# Side-chain requirements at a nanobody–glyoxalase domain interface

The starting design was a 112-residue nanobody (VHH), docked against a glyoxalase/fosfomycin resistance/dioxygenase domain-containing protein from Pseudomonadota. All structures and outcomes described here were computed, and none was measured.

Target sequence: MIFERTGVILCTEKYDECVAFYSEVLDLPIIETLNDDHSKLTVLRFGGNTYLMVETGGKAITSGKSLSQNPVWLRFNVKSVEDAAVELLDKGIDVKTKKEVWGTVGDFKDPDGNMCSFREEPSGEPSY

Starting nanobody: EVQLVESGGGLVQAGGSLRLSCVASGIISMSEALAWYRQPPGNERDWVATIIVGYLKYADSVKGRFTVSRDNAKNTLYLQMNSLEPEDTATYYCWDFKRKIWGQGTLVTVSS

Here is the predicted structure of the unmutated complex.
């Protein structure tokens, strides 16, 4: 199997909040927006060869979803998790940082209650 | 060019209330993600509140006393400040996350 591109579809009843969160707080570029009477979707650039599609639907749990409710996390590799966490905390987005054996992470939630995570970009790894 | 303009600041006694407004000049609407910050005299700018459509967050020091809201028809961001304390004395700024612009600020002075 050879894929030209990959993506994640996020179905949310907090559509407007999530689009603004990913595009305006996390600075993901909007590629396309489609809107009709039955549904809305927005496609955002999600790194090199991937996209994030935010679409109407789903069920929010704004206090946070358990792994049984949503086992998928969105990962954002950054130069410094500490700096990224300070940036979000200064914008009112709670970030919980922790050091793991394999690296430092910073966990936060989107407006739908889905898990997002910063990770420090590993040094010396090849770029694909 | 879009500029943010805050208004509604002034002198108020402790326990009083004020409502701040922030508008964008020009024909372009403000972004969906907006925030209020404040800078106490001689101190750093501190985060106060964030609004992302219906998603609202507040600094612990203002929870229960301040309310952020937005009127999309008027393209105006509001900060309702109740039970004001002398520690709330600051210049208040609005912030647009997408455009990365500050307003000029509006001074709030709370006397005891």
């Amino acid at each position: 199997m050879i894929f030209e591109r990959t993506g994640v579809i996020l179905c949310t009843e907090k559509y407007d909040e999530c689009v603004a969160f990913y595009s305006e707080v996390l600075d993901l570029p909007i590629i396309e927006t489609l809107n009709d009477d039955h549904s809305k979707l927005t496609v955002l650039r999600f790194g090199g060869n991937t996209y994030l599609m935010v679409e109407t639907g789903g069920k929010a749990i704004t206090s946070g979803k358990s792994l049984s409710q949503n086992p998928v996390w969105l990962r954002f590799n950054v130069k410094s998790v500490e700096d990224a966490a300070v940036e979000l905390l200064d914008k009112g987005i709670d970030v919980k940082t922790k050091k793991e054996v394999w690296g430092t992470v910073g966990d936060f939630k989107d407006p739908d209650g889905n898990m997002c995570s910063f990770r420090e970009e590993p040094s010396g790894e090849p770029s694909y | 060019e879009v500029q943010l303009v805050e208004s509604g600041g002034g002198l108020v006694q402790a326990g009083g209330s004020l409502r701040l407004s922030c508008v964008a000049s020009g024909i372009i609407s403000m972004s969906e993600a907006l925030a209020w910050y404040r800078q106490p005299p001689g101190n750093e700018r501190d985060w106060v509140a964030t609004i992302i459509v219906g998603y609202l967050k507040y600094a612990d020091s203002v929870k229960g006393r301040f309310t952020v809201s937005r009127d999309n028809a008027k393209n105006t961001l509001y900060l309702q400040m109740n039970s004001l304390e002398p520690e709330d004395t600051a210049t208040y700024y609005c912030w647009d996350f997408k455009r990365k612009i500050w307003g000029q600020g509006t001074l709030v002075t709370v006397s005891s």

Numbering runs sequentially along each chain rather than following an antibody scheme. The nanobody's three binding loops (CDRs) lay along a target helix: I52, V53, G54 and Y55 of CDR2 gathered around target E17, while E32 and A33 of CDR1 and F97 and K98 of CDR3 met target E24. Binder Y37, W47 and T50 engaged a neighbouring patch, target D90 to G92. Binder K57 and K100 formed salt bridges with target D94 and D27, respectively.

## The loops along the acidic helix

It seemed that S31→K, in CDR1, left predicted affinity far lower. The serine had only grazed target E24, and the lysine variant could not be placed confidently. A positive charge near this glutamate was evidently not enough, perhaps because the site had little room.

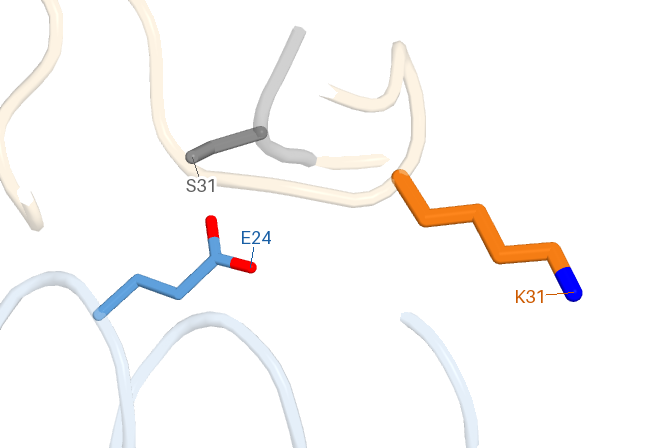
S31→K overlaid on the earlier pose near target E24, with the old side chain gray, the new one orange and target residues blue. These views use one predicted model apiece and draw its polar contacts as dashes; some don't hold up in repeat predictions, and the text doesn't count them.

The prediction for Y55→G, in CDR2, was a severe setback. The tyrosine had rested against target E17 and P111, and no reliable pose emerged without it. Aromatic rings pack well against proline, so that lost surface probably mattered.

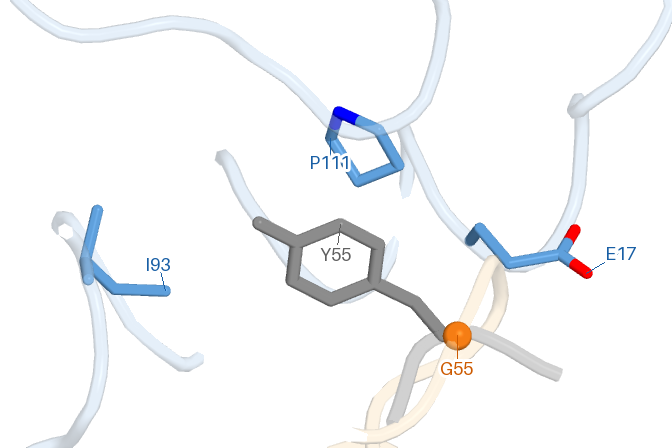
Y55→G overlaid on the earlier pose, with target E17, I93 and P111.

Carrying I52→S, the binder formed a much weaker modelled interaction than the running best, still the starting design. Isoleucine had packed against target E17 and A20, whereas the serine variant's placement was uncertain. A small polar side chain presumably covered this helix face poorly.

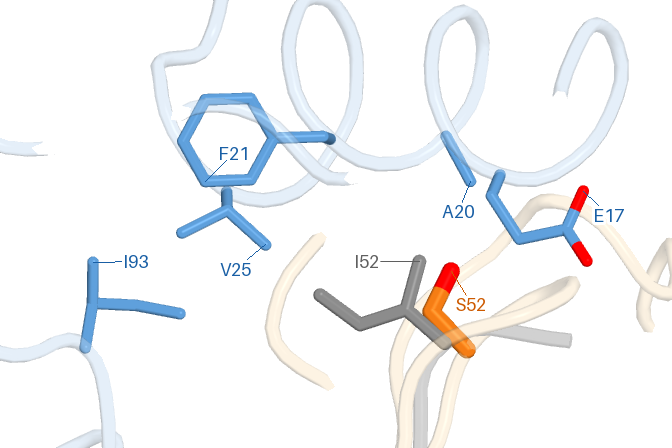
I52→S overlaid on the earlier pose, with target E17, A20, F21, V25 and I93.

I read K98→V, in CDR3, as a large loss for predicted binding. The lysine had lain along target E24, and with valine no dependable complex was found. Valine lacks both the reach and the charge that may have suited this acidic neighbour.

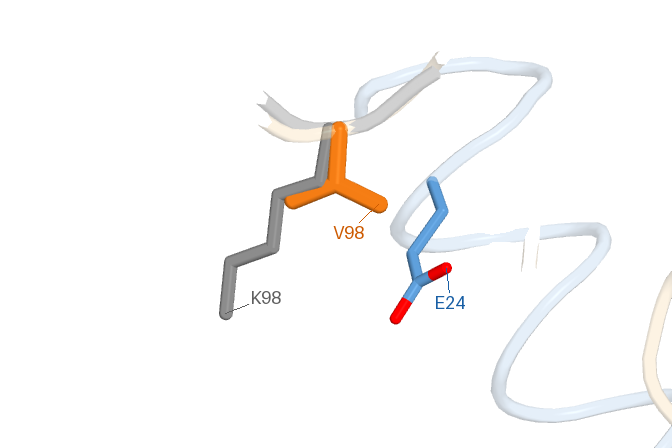
K98→V overlaid on the earlier pose, with target E24.

I52→T appeared to leave computed affinity far lower. Threonine retained isoleucine's branching but yielded no trustworthy pose, suggesting that packing on target E17 and A20 needed the longer, wholly nonpolar side chain.

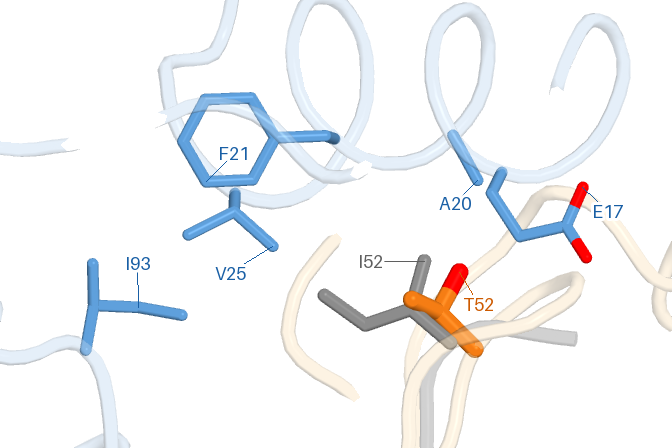
I52→T overlaid on the earlier pose, with target E17, A20, F21, V25 and I93.

In summary, K98→R was a major predicted setback. Arginine preserved lysine's packing against target E24 and added a salt bridge to it. These contacts did not explain the result, but they showed that an extra ion pair need not improve a design.

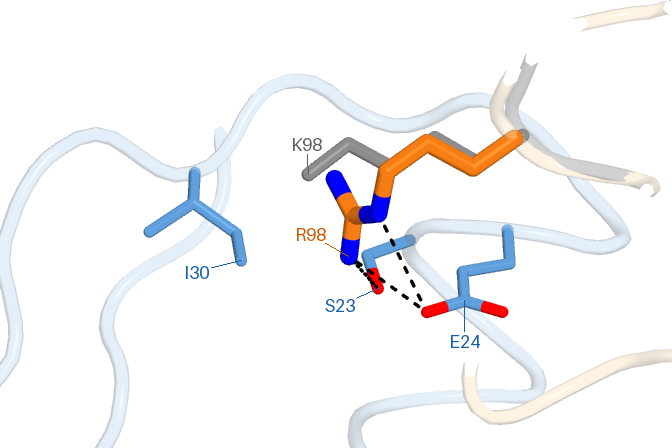
K98→R with target S23, E24 and I30.

With K98→Y, the predicted interaction was far weaker than that of the running best. The model could not settle on a pose in which to replace lysine's contact with target E24. Taken with valine and arginine, this suggested a need for lysine's particular combination of slenderness, length and charge.

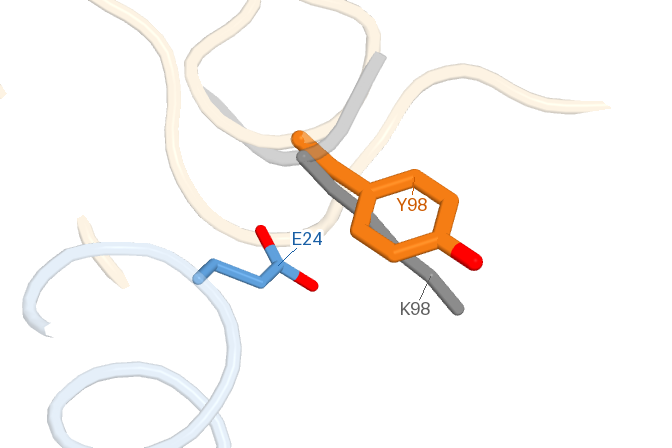
K98→Y with target E24.

As I see it, F97→M, also in CDR3, was a heavy loss for modelled binding. Phenylalanine had touched target E24, V25 and K91, spanning both patches, while the methionine variant lacked a convincing pose. The flat, rigid ring probably supplied a fit that a flexible hydrophobic chain could not.

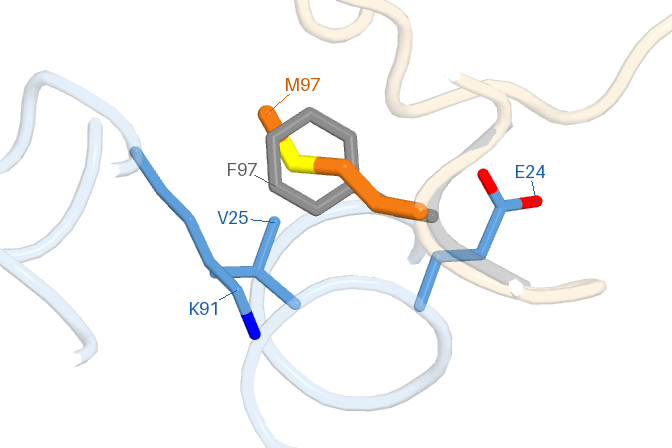
F97→M overlaid on the earlier pose, with target E24, V25 and K91.

## CDR3 and the D27 loop

It seemed that K100→N lowered predicted affinity sharply. The lysine had paired with target D27, although it also sat near the like-charged target K91. The neutral asparagine variant had no well-defined pose, implying that the attraction may have outweighed the repulsion.

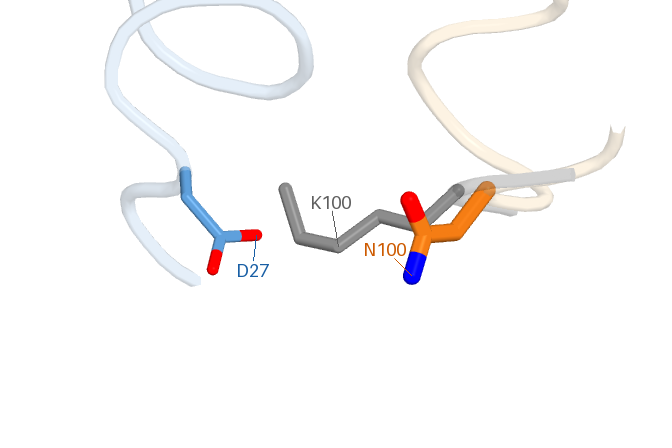
K100→N with target D27.

K100→Y amounted to a large computed setback. Tyrosine offered more reach than asparagine but no charge for target D27, and docking was again uncertain. The missing salt bridge was a plausible common cause.

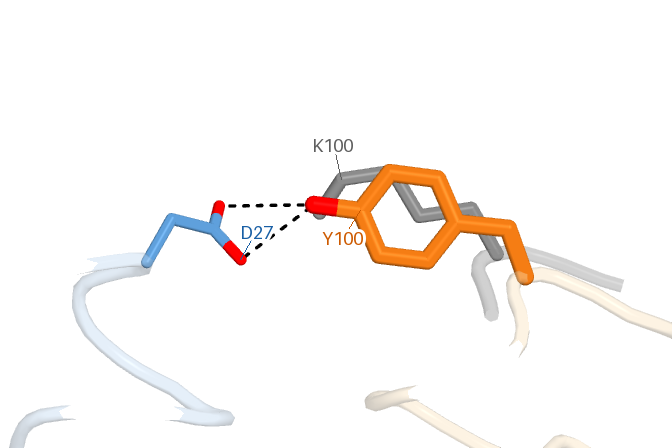
K100→Y with target D27.

## CDR1 and CDR2 around E17 and E24

Carrying S31→V, the binder was predicted to engage the target far more weakly than the running best. Serine's marginal contact with target E24 gave way to an unresolved pose. That contact explained little, but since lysine and valine are both larger, the position may have required a small residue.

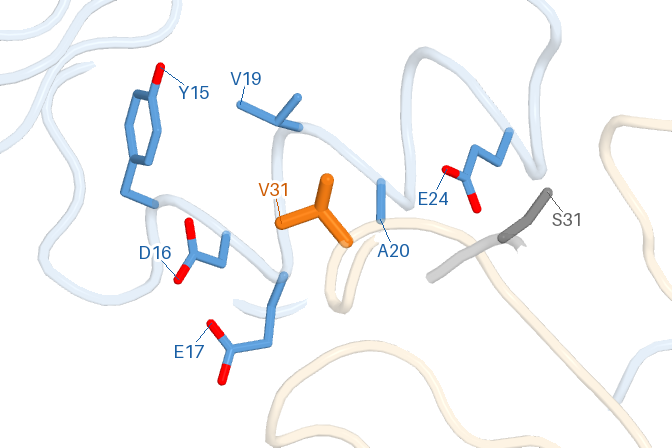
S31→V overlaid on the earlier pose, with target Y15, D16, E17, V19, A20 and E24.

I took Y55→N to be a substantial loss for predicted binding. Asparagine merely brushed target E17 and P111, where tyrosine had packed, and binder K57 lost its salt bridge to target D94. Removing the ring apparently loosened more of CDR2 than the swapped position alone.

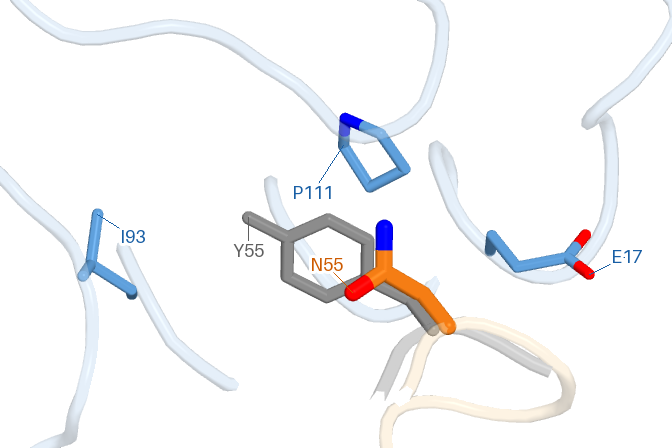
Y55→N with target E17, I93 and P111.

I52→F appeared to leave modelled affinity much lower. No credible pose accommodated the ring where isoleucine had met target E17 and A20. With both smaller and larger replacements faring badly, shape seemed to matter alongside hydrophobicity.

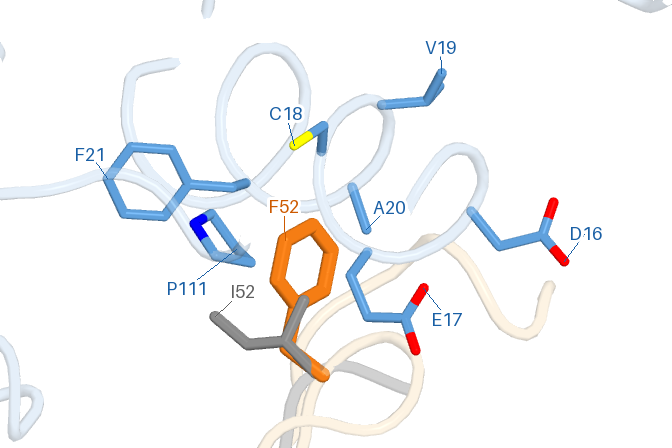
I52→F overlaid on the earlier pose, with target D16, E17, C18, V19, A20, F21 and P111.

The prediction for G54→D, in CDR2, was an improvement, and this variant became the running best. Glycine had donated a backbone hydrogen bond to target E17; aspartate lost that bond and placed a like charge nearby. These contacts did not account for the gain. Replacing a flexible glycine might have steadied the loop, but that remained conjecture.

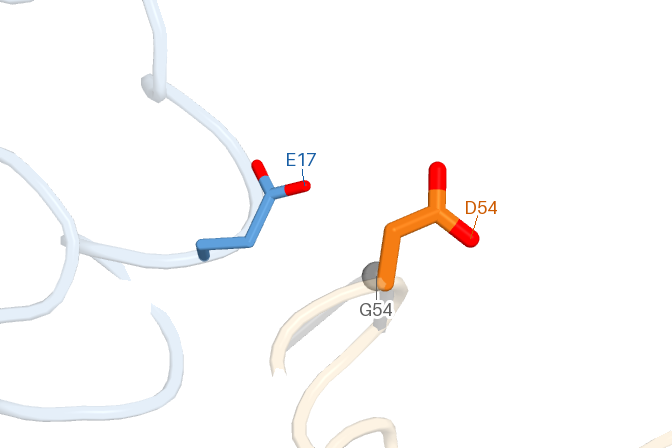
G54→D with target E17.

With Y55→K added to G54→D, the computed interaction was far weaker than that of the running best. Tyrosine had still packed on target P111, whereas lysine scarcely reached P111 or T62, and binder I52 lost contact with target A20. As with glycine and asparagine, the absent ring was the likely cause.

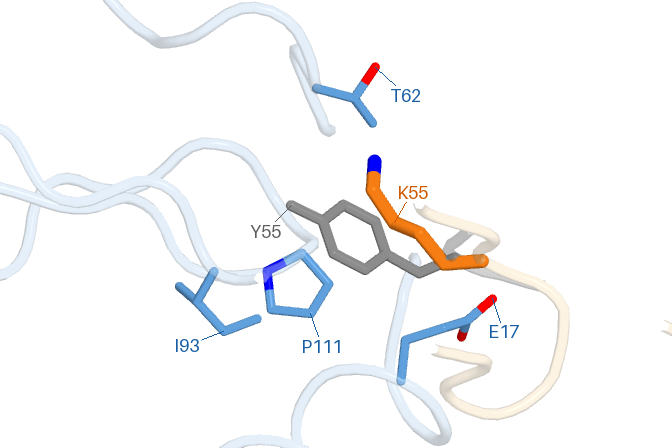
Y55→K with target E17, T62, I93 and P111.

## CDR2 and the G92 loop

I read K57→T, made on the G54→D design, as a gain for predicted binding, and it was carried forward. In that background the lysine no longer paired with target D94 and only skimmed target G92. Threonine hydrogen-bonded to the G92 backbone, suggesting that a short hydroxyl-bearing side chain suited this exposed stretch of main chain.

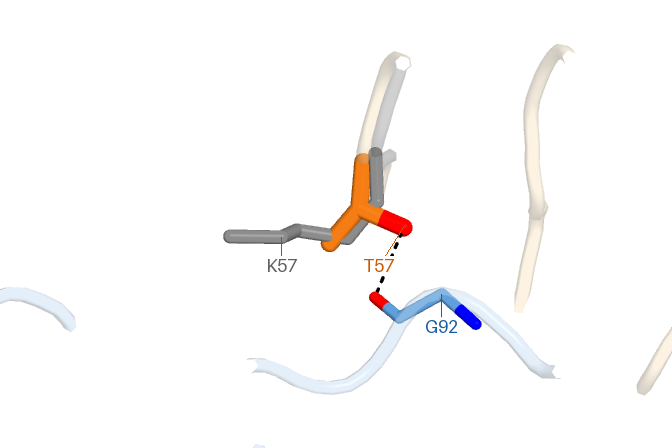
K57→T with target G92.

It seemed that T57→F left predicted affinity far below that of the running best. Phenylalanine packed against target G92 and I93 but gave up the hydrogen bond. Elsewhere, contact with target V25 passed from binder I52 to F97. The added packing apparently did not compensate for the lost polar anchor and this shift.

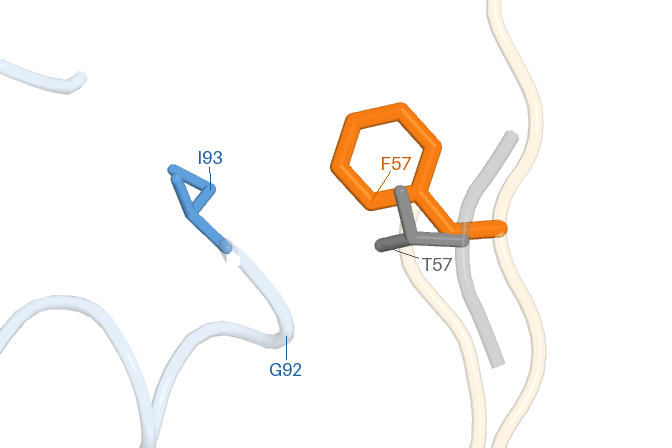
T57→F with target G92 and I93.

## The interface as a whole

The best design overall carried G54→D/K57→T. It had a confidently modelled interface and was predicted to bind far better than the starting nanobody.

Final nanobody: EVQLVESGGGLVQAGGSLRLSCVASGIISMSEALAWYRQPPGNERDWVATIIVDYLTYADSVKGRFTVSRDNAKNTLYLQMNSLEPEDTATYYCWDFKRKIWGQGTLVTVSS

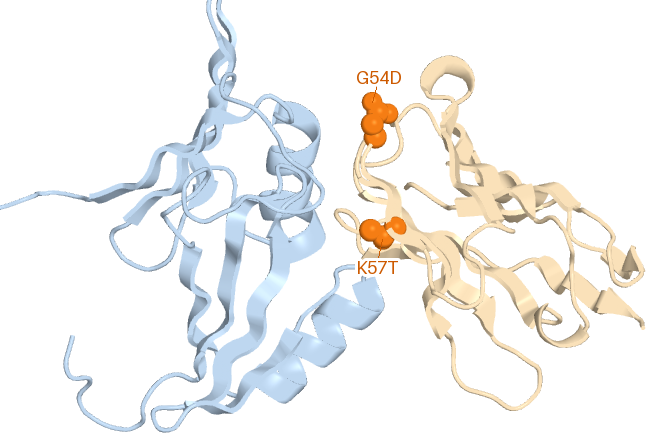
The final complex, with the target pale blue, the binder pale orange and side chains differing from the start as orange spheres.

For this target, the predictions favored a closely fitted nonpolar centre with specific polar contacts around it. Binder I52 covered target E17, A20, F21 and V25 in the final model, while the rings of Y55 and F97 met target P111 and E24/K91, respectively. Lysine was preferred at binder position 98, along target E24, and at 100, opposite target D27. The preferred residues elsewhere were a small serine at 31, a hydrogen-bonding threonine at 57 and, for unclear reasons, aspartate at 54. Binder E32, A33, Y37, W47, T50 and V53 also carried contacts, but were never varied.

The predictions argued against enlarging position 31, resizing 52, removing the rings at 55 or 97, neutralizing 100, or placing an aromatic at 57. Adding positive charge at 31 or 55, or even a salt bridge through arginine at 98, was no substitute for fit on this acidic surface.